The target is a DUF2087-containing protein from Lactobacillales, possibly a single domain of it. The site in question is mostly helical, with a few loop residues, and mixes hydrophobic side chains with polar and charged ones.

Target sequence: MENLSPFMNKENRLILWPKKQAKKVAILQYLAGKFQDNVNYDEQEVNLILRQWSDYNDIPMLRRSLIDFGYLTRDKYGKQYKKIAESNKIENKGPDSET

The binder is a nanobody (VHH) that starts as: DVQLVESGGGLVQAGGSLRLSCAASGFAISDNFMYWGRQAPGKGREWVSGIARSSSIIAYASSVKGRFTISRDNAKNTLYLQMNNLKPEDTALYYCVKGSDGDSDSDLGFDFFQYWGQGTQVTVSS

Computed backbone of the complex, before any changes:
């Protein structure tokens, strides 16, 4: 069980981005849980959902991390985002993202 | 032409309630993200709340969540902000904002001032 309390406020919003990848994965799993299966989102909708669950000021970085860690996918035109089912997540796409 | 006209502000005691309205013309609010922002005396502009085109996605600033409710009436082309349990720190000029059409990240920085109204003053006395 990952302890995320140092990175969250009392309203369970992200306030601090961790250095360790295990903590990043746990935070991104939490944020991905705010998205519904089988729903297409545009980028503004993704940003608004993230803004509800994060007081961390770099929403674009969180959005890109959700894609890079395999929790969301984006179409080639950047217009639609979808949640990736948990069984299809890419777990070990890590060396470039760990430094 | 796009117009946004806010109303419903006023002087209220701490703990009280106000309902703000924003009448939109020149576009359909149902097709747009809509936001409320505020500016307190001597401070920068602050994002308060946003509502997606479908109304199914809503977000609030931490300082107002649980006290404020954003909503809209698409038939009246009007956005609302119900403000409950008001505090002196809520004193500000409140304005509604039409979301950007093409650059979604500009809405995050609250630097999209292309389409917002003159504002309605809310003053909360202690």
């Amino acid at each position: 069980m990952e302890n995320l309390s140092p990175f969250m406020n009392k309203e369970n919003r992200l306030i601090l981005w961790p250095k360790k990848q295990a903590k990043k994965v746990a935070i991104l799993q939490y944020l991905a849980g705010k998205f519904q299966d089988n729903v297409n989102y545009d980028e503004q909708e993704v940003n608004l959902i993230l803004r509800q669950w994060s007081d961390y000021n770099d929403i674009p970085m969180l959005r890109r991390s959700l894609i890079d860690f395999g929790y969301l996918t984006r179409d080639k035109y950047g217009k639609q985002y979808k949640k990736i089912a948990e069984s299809n997540k890419i777990e070990n796409k890590g060396p470039d993202s760990e430094t | 032409d796009v117009q946004l006209v806010e109303s419903g502000g006023g002087l209220v005691q701490a703990g009280g309630s106000l309902r703000l309205s924003c009448a939109a013309s020149g576009f359909a609010i149902s097709d747009n993200f809509m936001y409320w922002g505020r500016q307190a005396p001597g401070k920068g502009r602050e994002w308060v709340s946003g509502i997606a085109r479908s109304s199914s996605i809503i977000a609030y600033a931490s300082s107002v969540k649980g006290r404020f409710t954003i909503s809209r009436d698409n038939a009246k082309n009007t956005l609302y902000l119900q403000m409950n349990n008001l505090k002196p720190e809520d004193t500000a000029l409140y304005y509604c904002v039409k979301g950007s059409d093409g650059d979604s990240d500009s809405d995050l920085g609250f630097d999209f001032f292309q389409y917002w109204g003159q504002g309605t003053q809310v003053t909360v006395s202690s």

Nothing here has been tested in an assay: structures and effects on binding are all model predictions. Residues are numbered sequentially along each chain, with no antibody numbering scheme. Mutations are always in the binder, and each mutant is built from and compared with the best design so far, the incumbent.

What happens with I51P and S104R? In CDR2, I51 only grazes target L48. In CDR3, S104 hydrogen-bonds to target E43 and rests against E43 and Q44.

Result: The pair is strongly disfavored by the calculation, and no reliable binding mode emerges. Arginine might seem to suit a nearby glutamate, but its bulk may not fit, or proline may distort the start of CDR2.

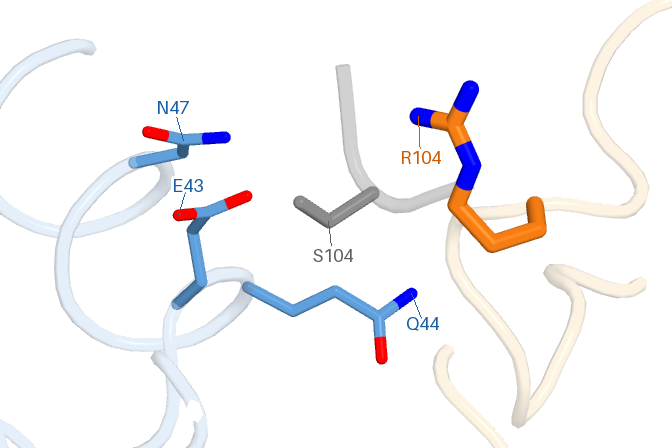
S104R overlaid on the earlier pose near target E43, Q44 and N47, with the old side chain gray, the new one orange and target residues blue. The close-ups each come from a single predicted structure, whose polar contacts are dashed; the description keeps to bonds found in a majority of the models.

How does R53L fare on its own? This CDR2 arginine forms a salt bridge with target D42 and a hydrogen bond with target Q44.

Result: Predicted binding is reduced, and the binder's placement becomes uncertain. A leucine side chain can make neither polar interaction, which plausibly accounts for the loss.

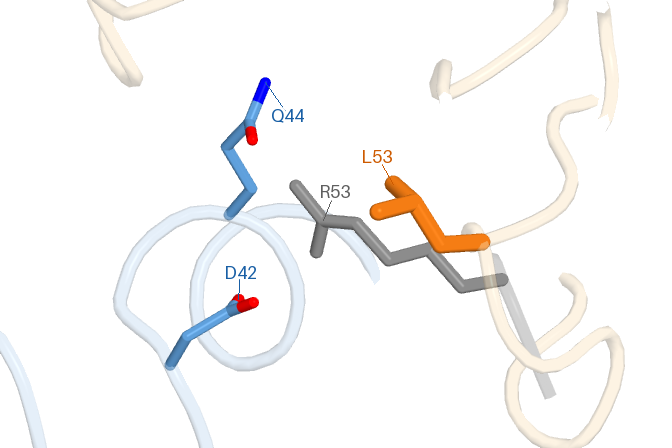
R53L beside target D42 and Q44.

What about I58F with L108R? I58 in CDR2 brushes target L48 and Q52. L108 in CDR3 lies against target N47, R51, I59 and P60, with a backbone hydrogen bond to R51.

Result: This mutant ranks far lower and yields no dependable complex. A positive charge beside target R51 could be repelled, though the phenylalanine may share the blame.

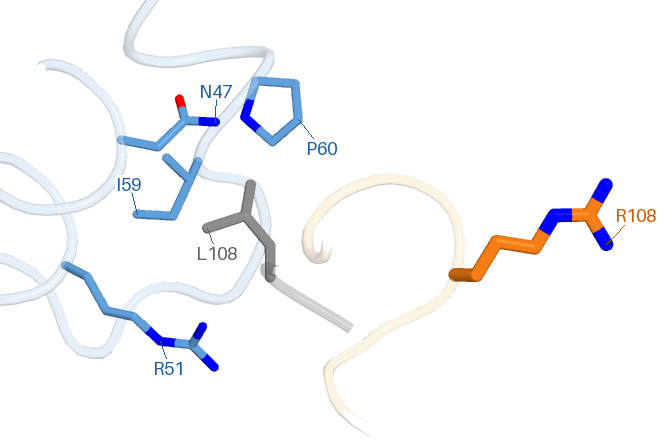
L108R overlaid on the earlier pose, with target N47, R51, I59 and P60.

What do I57L and A59S do in CDR2? I57 nestles among target Y41, E45, L48 and I49, while A59 sits against target L48 and Q52.

Result: Modest as they look, these mutations are predicted to diminish binding greatly, leaving no clear docking. The patch may need isoleucine's particular shape, or may resist a hydroxyl next to target L48.

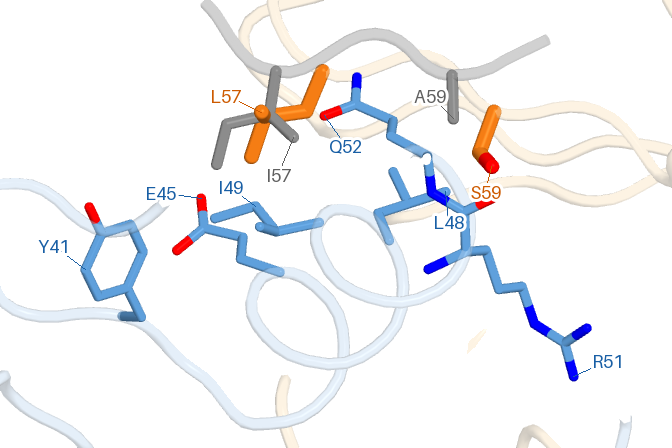
I57L and A59S among target Y41, E45, L48, I49, R51 and Q52.

Suppose two aromatic rings enter CDR2, through I51F and I58Y? Both isoleucines make only glancing contact with target L48, and I58 also skims target Q52.

Result: Predicted binding is sharply reduced, with no trustworthy pose. Such light original contacts do not explain the drop, and neither ring can be singled out.

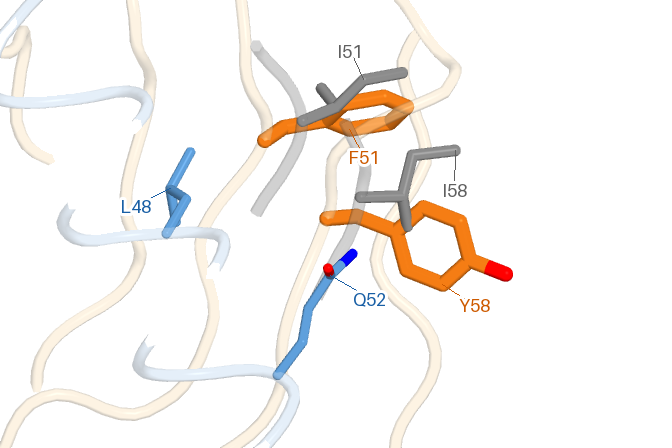
I58Y and I51F near target L48 and Q52.

What follows from F33L and G50P? F33 in CDR1 leans on target Q44, E45 and L48, whereas G50 in CDR2 hardly reaches L48.

Result: The calculation strongly disfavors the mutant and cannot place it with confidence. Proline restricts a backbone that glycine leaves free, so it may disturb the fold regardless of what the leucine does.

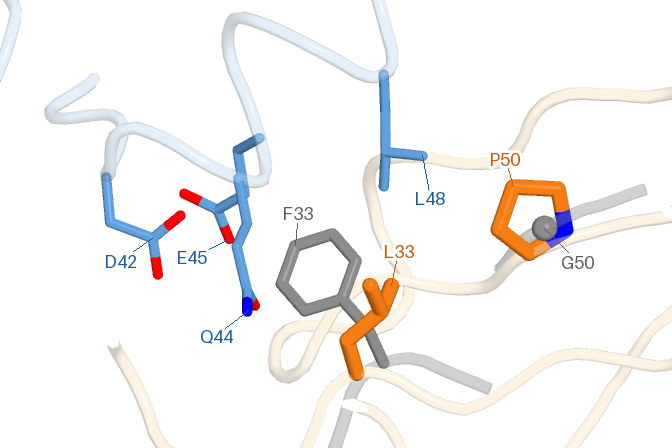
F33L and G50P with target D42, Q44, E45 and L48.

How does the interface take two larger hydrophobic groups, from A59F and D107I? A59 contacts target L48 and Q52. D107 in CDR3 hydrogen-bonds to target Q44 and has a backbone hydrogen bond with target R51.

Result: The design ranks far lower, and its bound arrangement is unresolved. Crowding at position 59 and the loss of a polar group at 107 are both reasonable suspects.

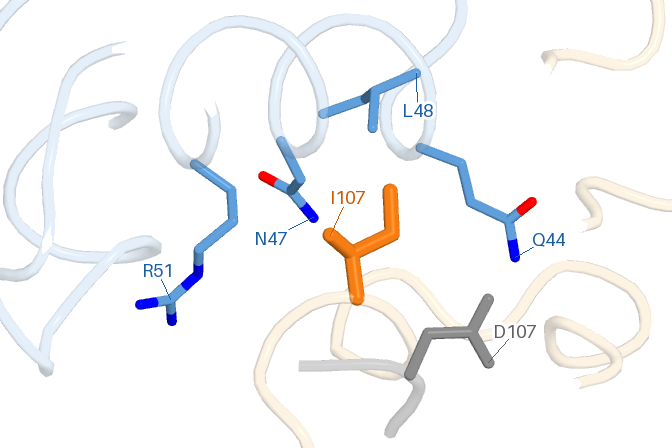
D107I near target Q44, N47, L48 and R51.

Where do I58H and S104T lead? I58 lies at the fringe of target L48 and Q52, and S104 touches target Q44 while hydrogen-bonding to E43.

Result: Predicted binding is much reduced, and no convincing pose remains. Threonine keeps the hydroxyl, so the trouble may lie in its added methyl group or in the histidine.

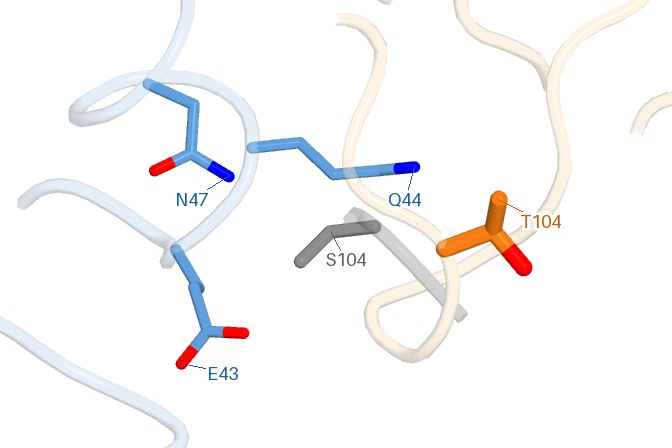
S104T beside target E43, Q44 and N47.

What if two side chains around target L48 grow, with F33Y and A59I? Besides that leucine, F33 meets target Q44 and E45, and A59 meets target Q52.

Result: This pair is heavily disfavored by the calculation, with no settled geometry. Serine, phenylalanine and isoleucine at position 59 have all appeared in losing mutants, hinting at a snug space for alanine, although each came with a second mutation.

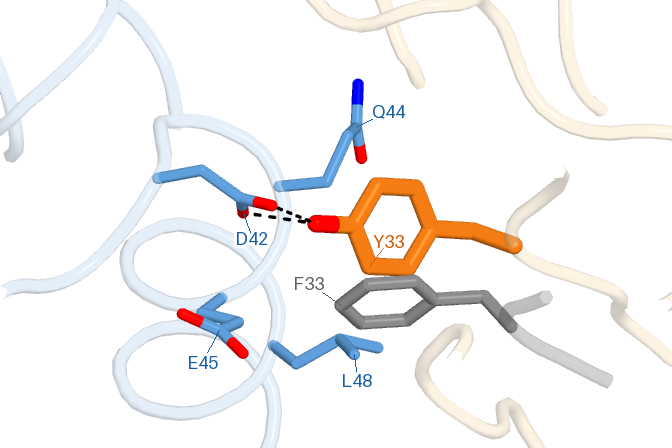
F33Y facing target D42, Q44, E45 and L48.

How do F33N and R53Y compare with the incumbent? F33 covers target Q44, E45 and L48, and R53 pairs with target D42 and hydrogen-bonds to Q44.

Result: The mutant ranks lower and lacks a reliable placement. As with R53L, removing the salt bridge is a likely cost, while asparagine's contribution is unknown.

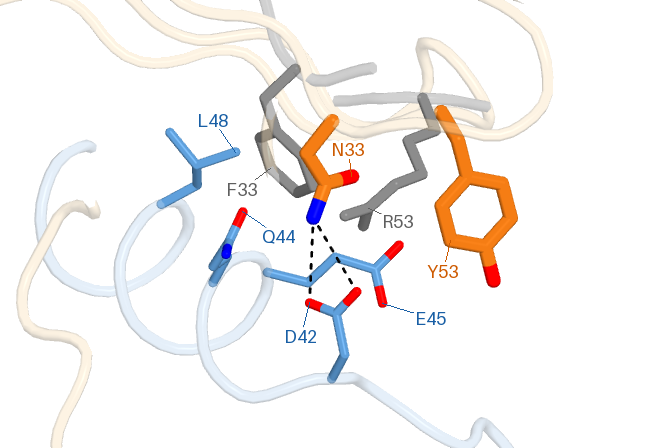
F33N and R53Y with target D42, Q44, E45 and L48.

What comes of Y35N and D105E? Y35 in CDR1 lightly touches target Q44 and L48. D105 in CDR3 forms a salt bridge with target R63, hydrogen-bonds to N47 and rests on P60, close to the like charge of E43.

Result: The mutations are predicted to diminish binding severely, and the complex is poorly defined. Glutamate's extra length may misplace the charge, or the tyrosine ring may matter more than its contacts suggest.

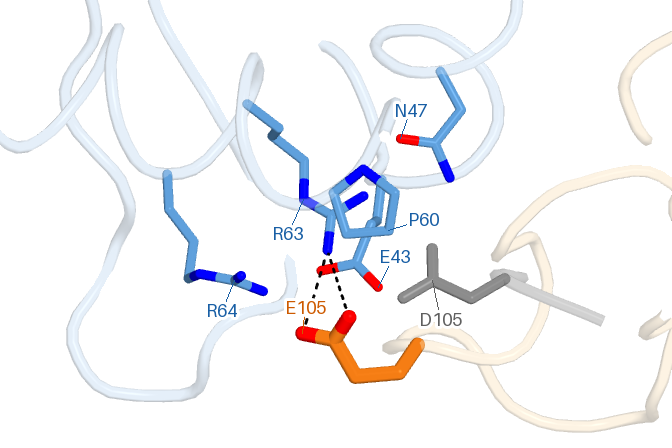
D105E among target E43, N47, P60, R63 and R64.

What does L108M do alone? It exchanges one hydrophobic side chain for another where the binder meets target N47, R51, I59 and P60.

Result: Predicted binding is greatly reduced, with no credible docking. Hydrophobicity alone appears insufficient here, and leucine's branched shape may help to seat CDR3.

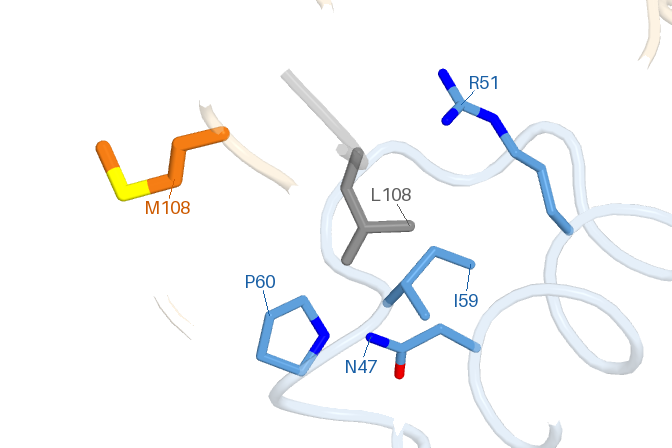
L108M overlaid on the earlier pose, beside target N47, R51, I59 and P60.

And F33V by itself? A short, branched side chain replaces the ring that lies across target Q44, E45 and L48.

Result: The mutation is favored by the calculation, and this mutant becomes the incumbent. V33 still contacts target Q44 and L48. Binder Y35 gains a hydrogen bond to target Q44, I58 a backbone hydrogen bond to target Q52, and A59 a contact with target R51. In exchange, binder R53, Y60 and S104 lose hydrogen bonds to target Q44, Q52 and E43, respectively. A compact side chain may let its neighbors settle differently against the helix. Leucine and asparagine are also smaller than phenylalanine, but their partner mutations obscure their effects.

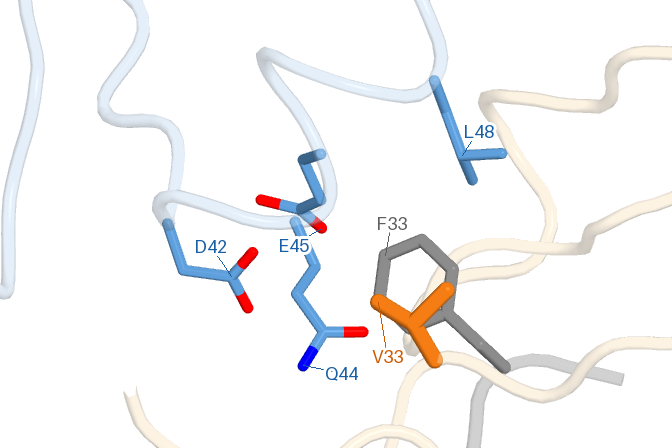
F33V facing target D42, Q44, E45 and L48.

What happens when V33F is combined with L108S? V33 touches target Q44 and L48, while L108 has no persistent target contact in this incumbent.

Result: The mutant ranks far lower and cannot be positioned reliably. Restoring phenylalanine presumably undoes the previous gain, and serine may add a cost of its own.

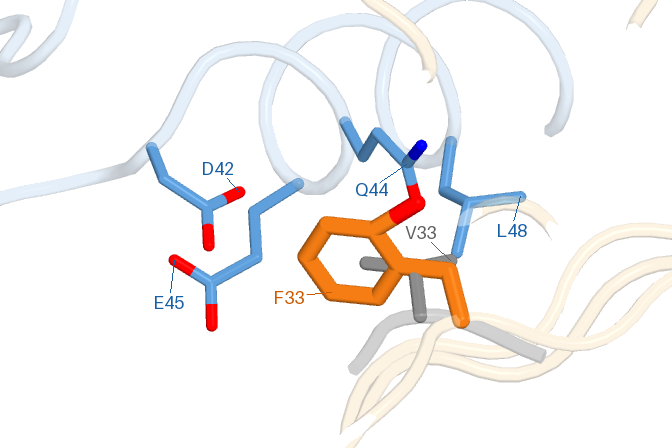
V33F near target D42, Q44, E45 and L48.

What is the effect of two lysines, I51K and G102K? I51 just reaches target L48, and G102 in CDR3 makes no lasting contact.

Result: Predicted binding is essentially unchanged, so the incumbent stays. K51 still only grazes target L48, and K102 finds no steady partner. Other contacts shuffle: the backbone hydrogen bond to target Q52 moves from binder I58 to Y60, and binder Y35 trades its bond to target Q44 for contact with L48. These gains and losses may roughly cancel.

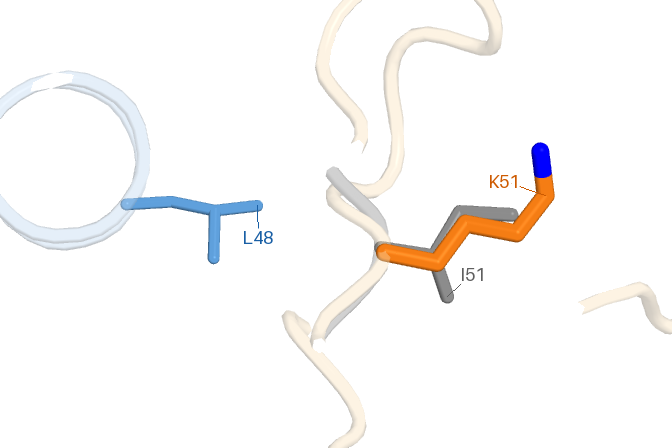
I51K next to target L48.

How does L108N fare alone? It puts a polar amide in place of a leucine that has no stable contact with the target.

Result: It is predicted to diminish binding. N108 makes no steady contact either, so the interface offers no direct explanation. Leucine may support the shape of CDR3, which would fit the losses in mutants carrying arginine, methionine or serine here.

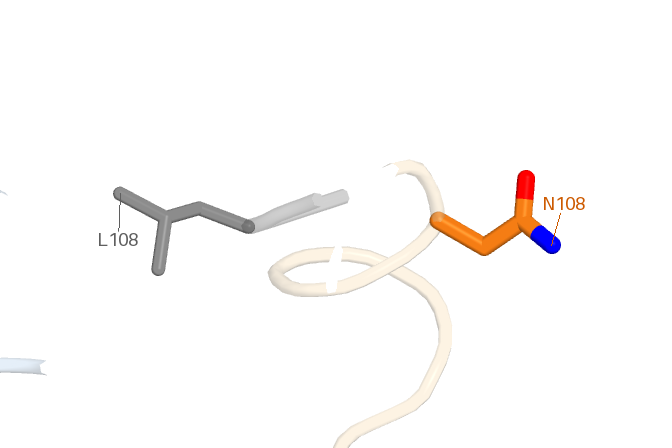
L108N with the old binder overlaid on the new pose and no target residue near enough to draw.

What about I51F together with A52G? In CDR2, I51 skims target L48 and A52 presses against target E45.

Result: Predicted binding is improved, and both mutations pass into the incumbent. F51 only brushes target L48, and G52 lightly touches E45 and L48. Binder R53 gains packing against target D42 and a backbone hydrogen bond to E45. The backbone bond to target Q52 shifts from binder I58 to Y60, and binder A59 loses contact with target R51.

Removing alanine's methyl group may let the loop approach target E45, although neither mutation is tested alone. I51F also appeared in a losing pair with I58Y, which shows why a double mutant cannot pass judgment on each of its parts.

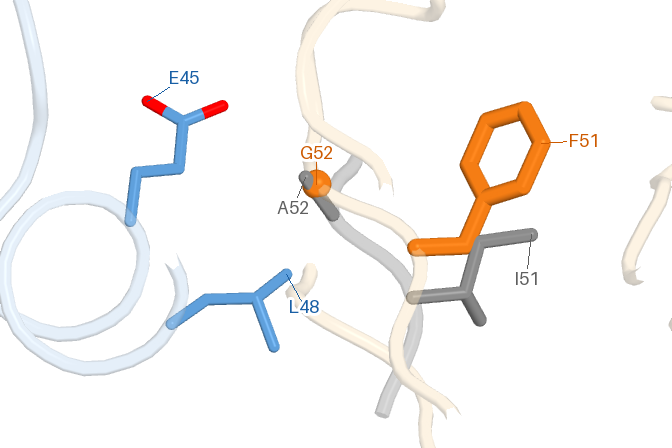
A52G and I51F beside target E45 and L48.

What do G99A and F112A bring to CDR3? G99 makes marginal contact with target Q44, and F112 has no consistent target partner.

Result: The pair is predicted to boost binding and joins the incumbent. A99 now rests against target Q44, while A112 still has no steady contact. Binder Y35 gives up its hydrogen bond to target Q44 to lie against and hydrogen-bond with target R51, and binder S106 gains a hydrogen bond to target E43. The new methyl group may fill a small gap, or removing the ring may let CDR3 rearrange, and the two effects cannot be separated.

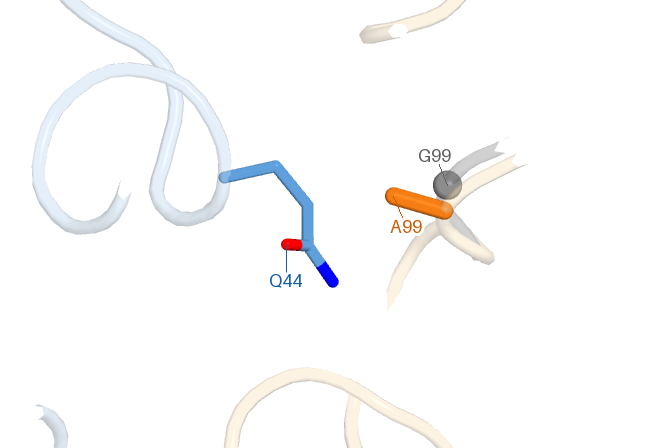
G99A next to target Q44.

The best design overall carries F33V, I51F, A52G, G99A and F112A. It ranks far higher than the start, and its interface is predicted with confidence.

Final sequence: DVQLVESGGGLVQAGGSLRLSCAASGFAISDNVMYWGRQAPGKGREWVSGFGRSSSIIAYASSVKGRFTISRDNAKNTLYLQMNNLKPEDTALYYCVKASDGDSDSDLGFDAFQYWGQGTQVTVSS

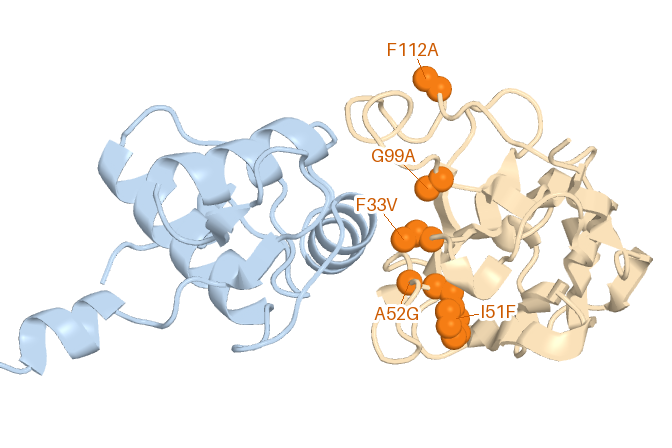
The final complex, with the target pale blue, the binder pale orange and side chains that differ from the start as orange spheres.

For this target, the predictions favor compact side chains facing its helical residues Q44 and E45: valine at binder position 33, and glycine at 52 and alanine at 99, the latter two each accepted as half of a pair. They also favor keeping the hydrophobic contacts around target L48, made by binder I57, the small A59 and Y35. The aromatic rings of binder Y35 and W47 lie against target R51.

Complementary polar groups surround this center in the final model. Binder R53 pairs with target D42, binder D107 pairs with target R63 and R64, and binder S106 hydrogen-bonds to target E43. Backbone hydrogen bonds link binder R53 and S54 to target E45, binder Y60 to target R13 and Q52, and binder S100 to target Q44.

The predictions argue most directly against replacing the binder's R53 or L108, even where that leucine has no steady target contact. With less certainty, because the evidence comes from double mutants, they also disfavor proline at binder positions 50 and 51 and substitutions across 57 to 59.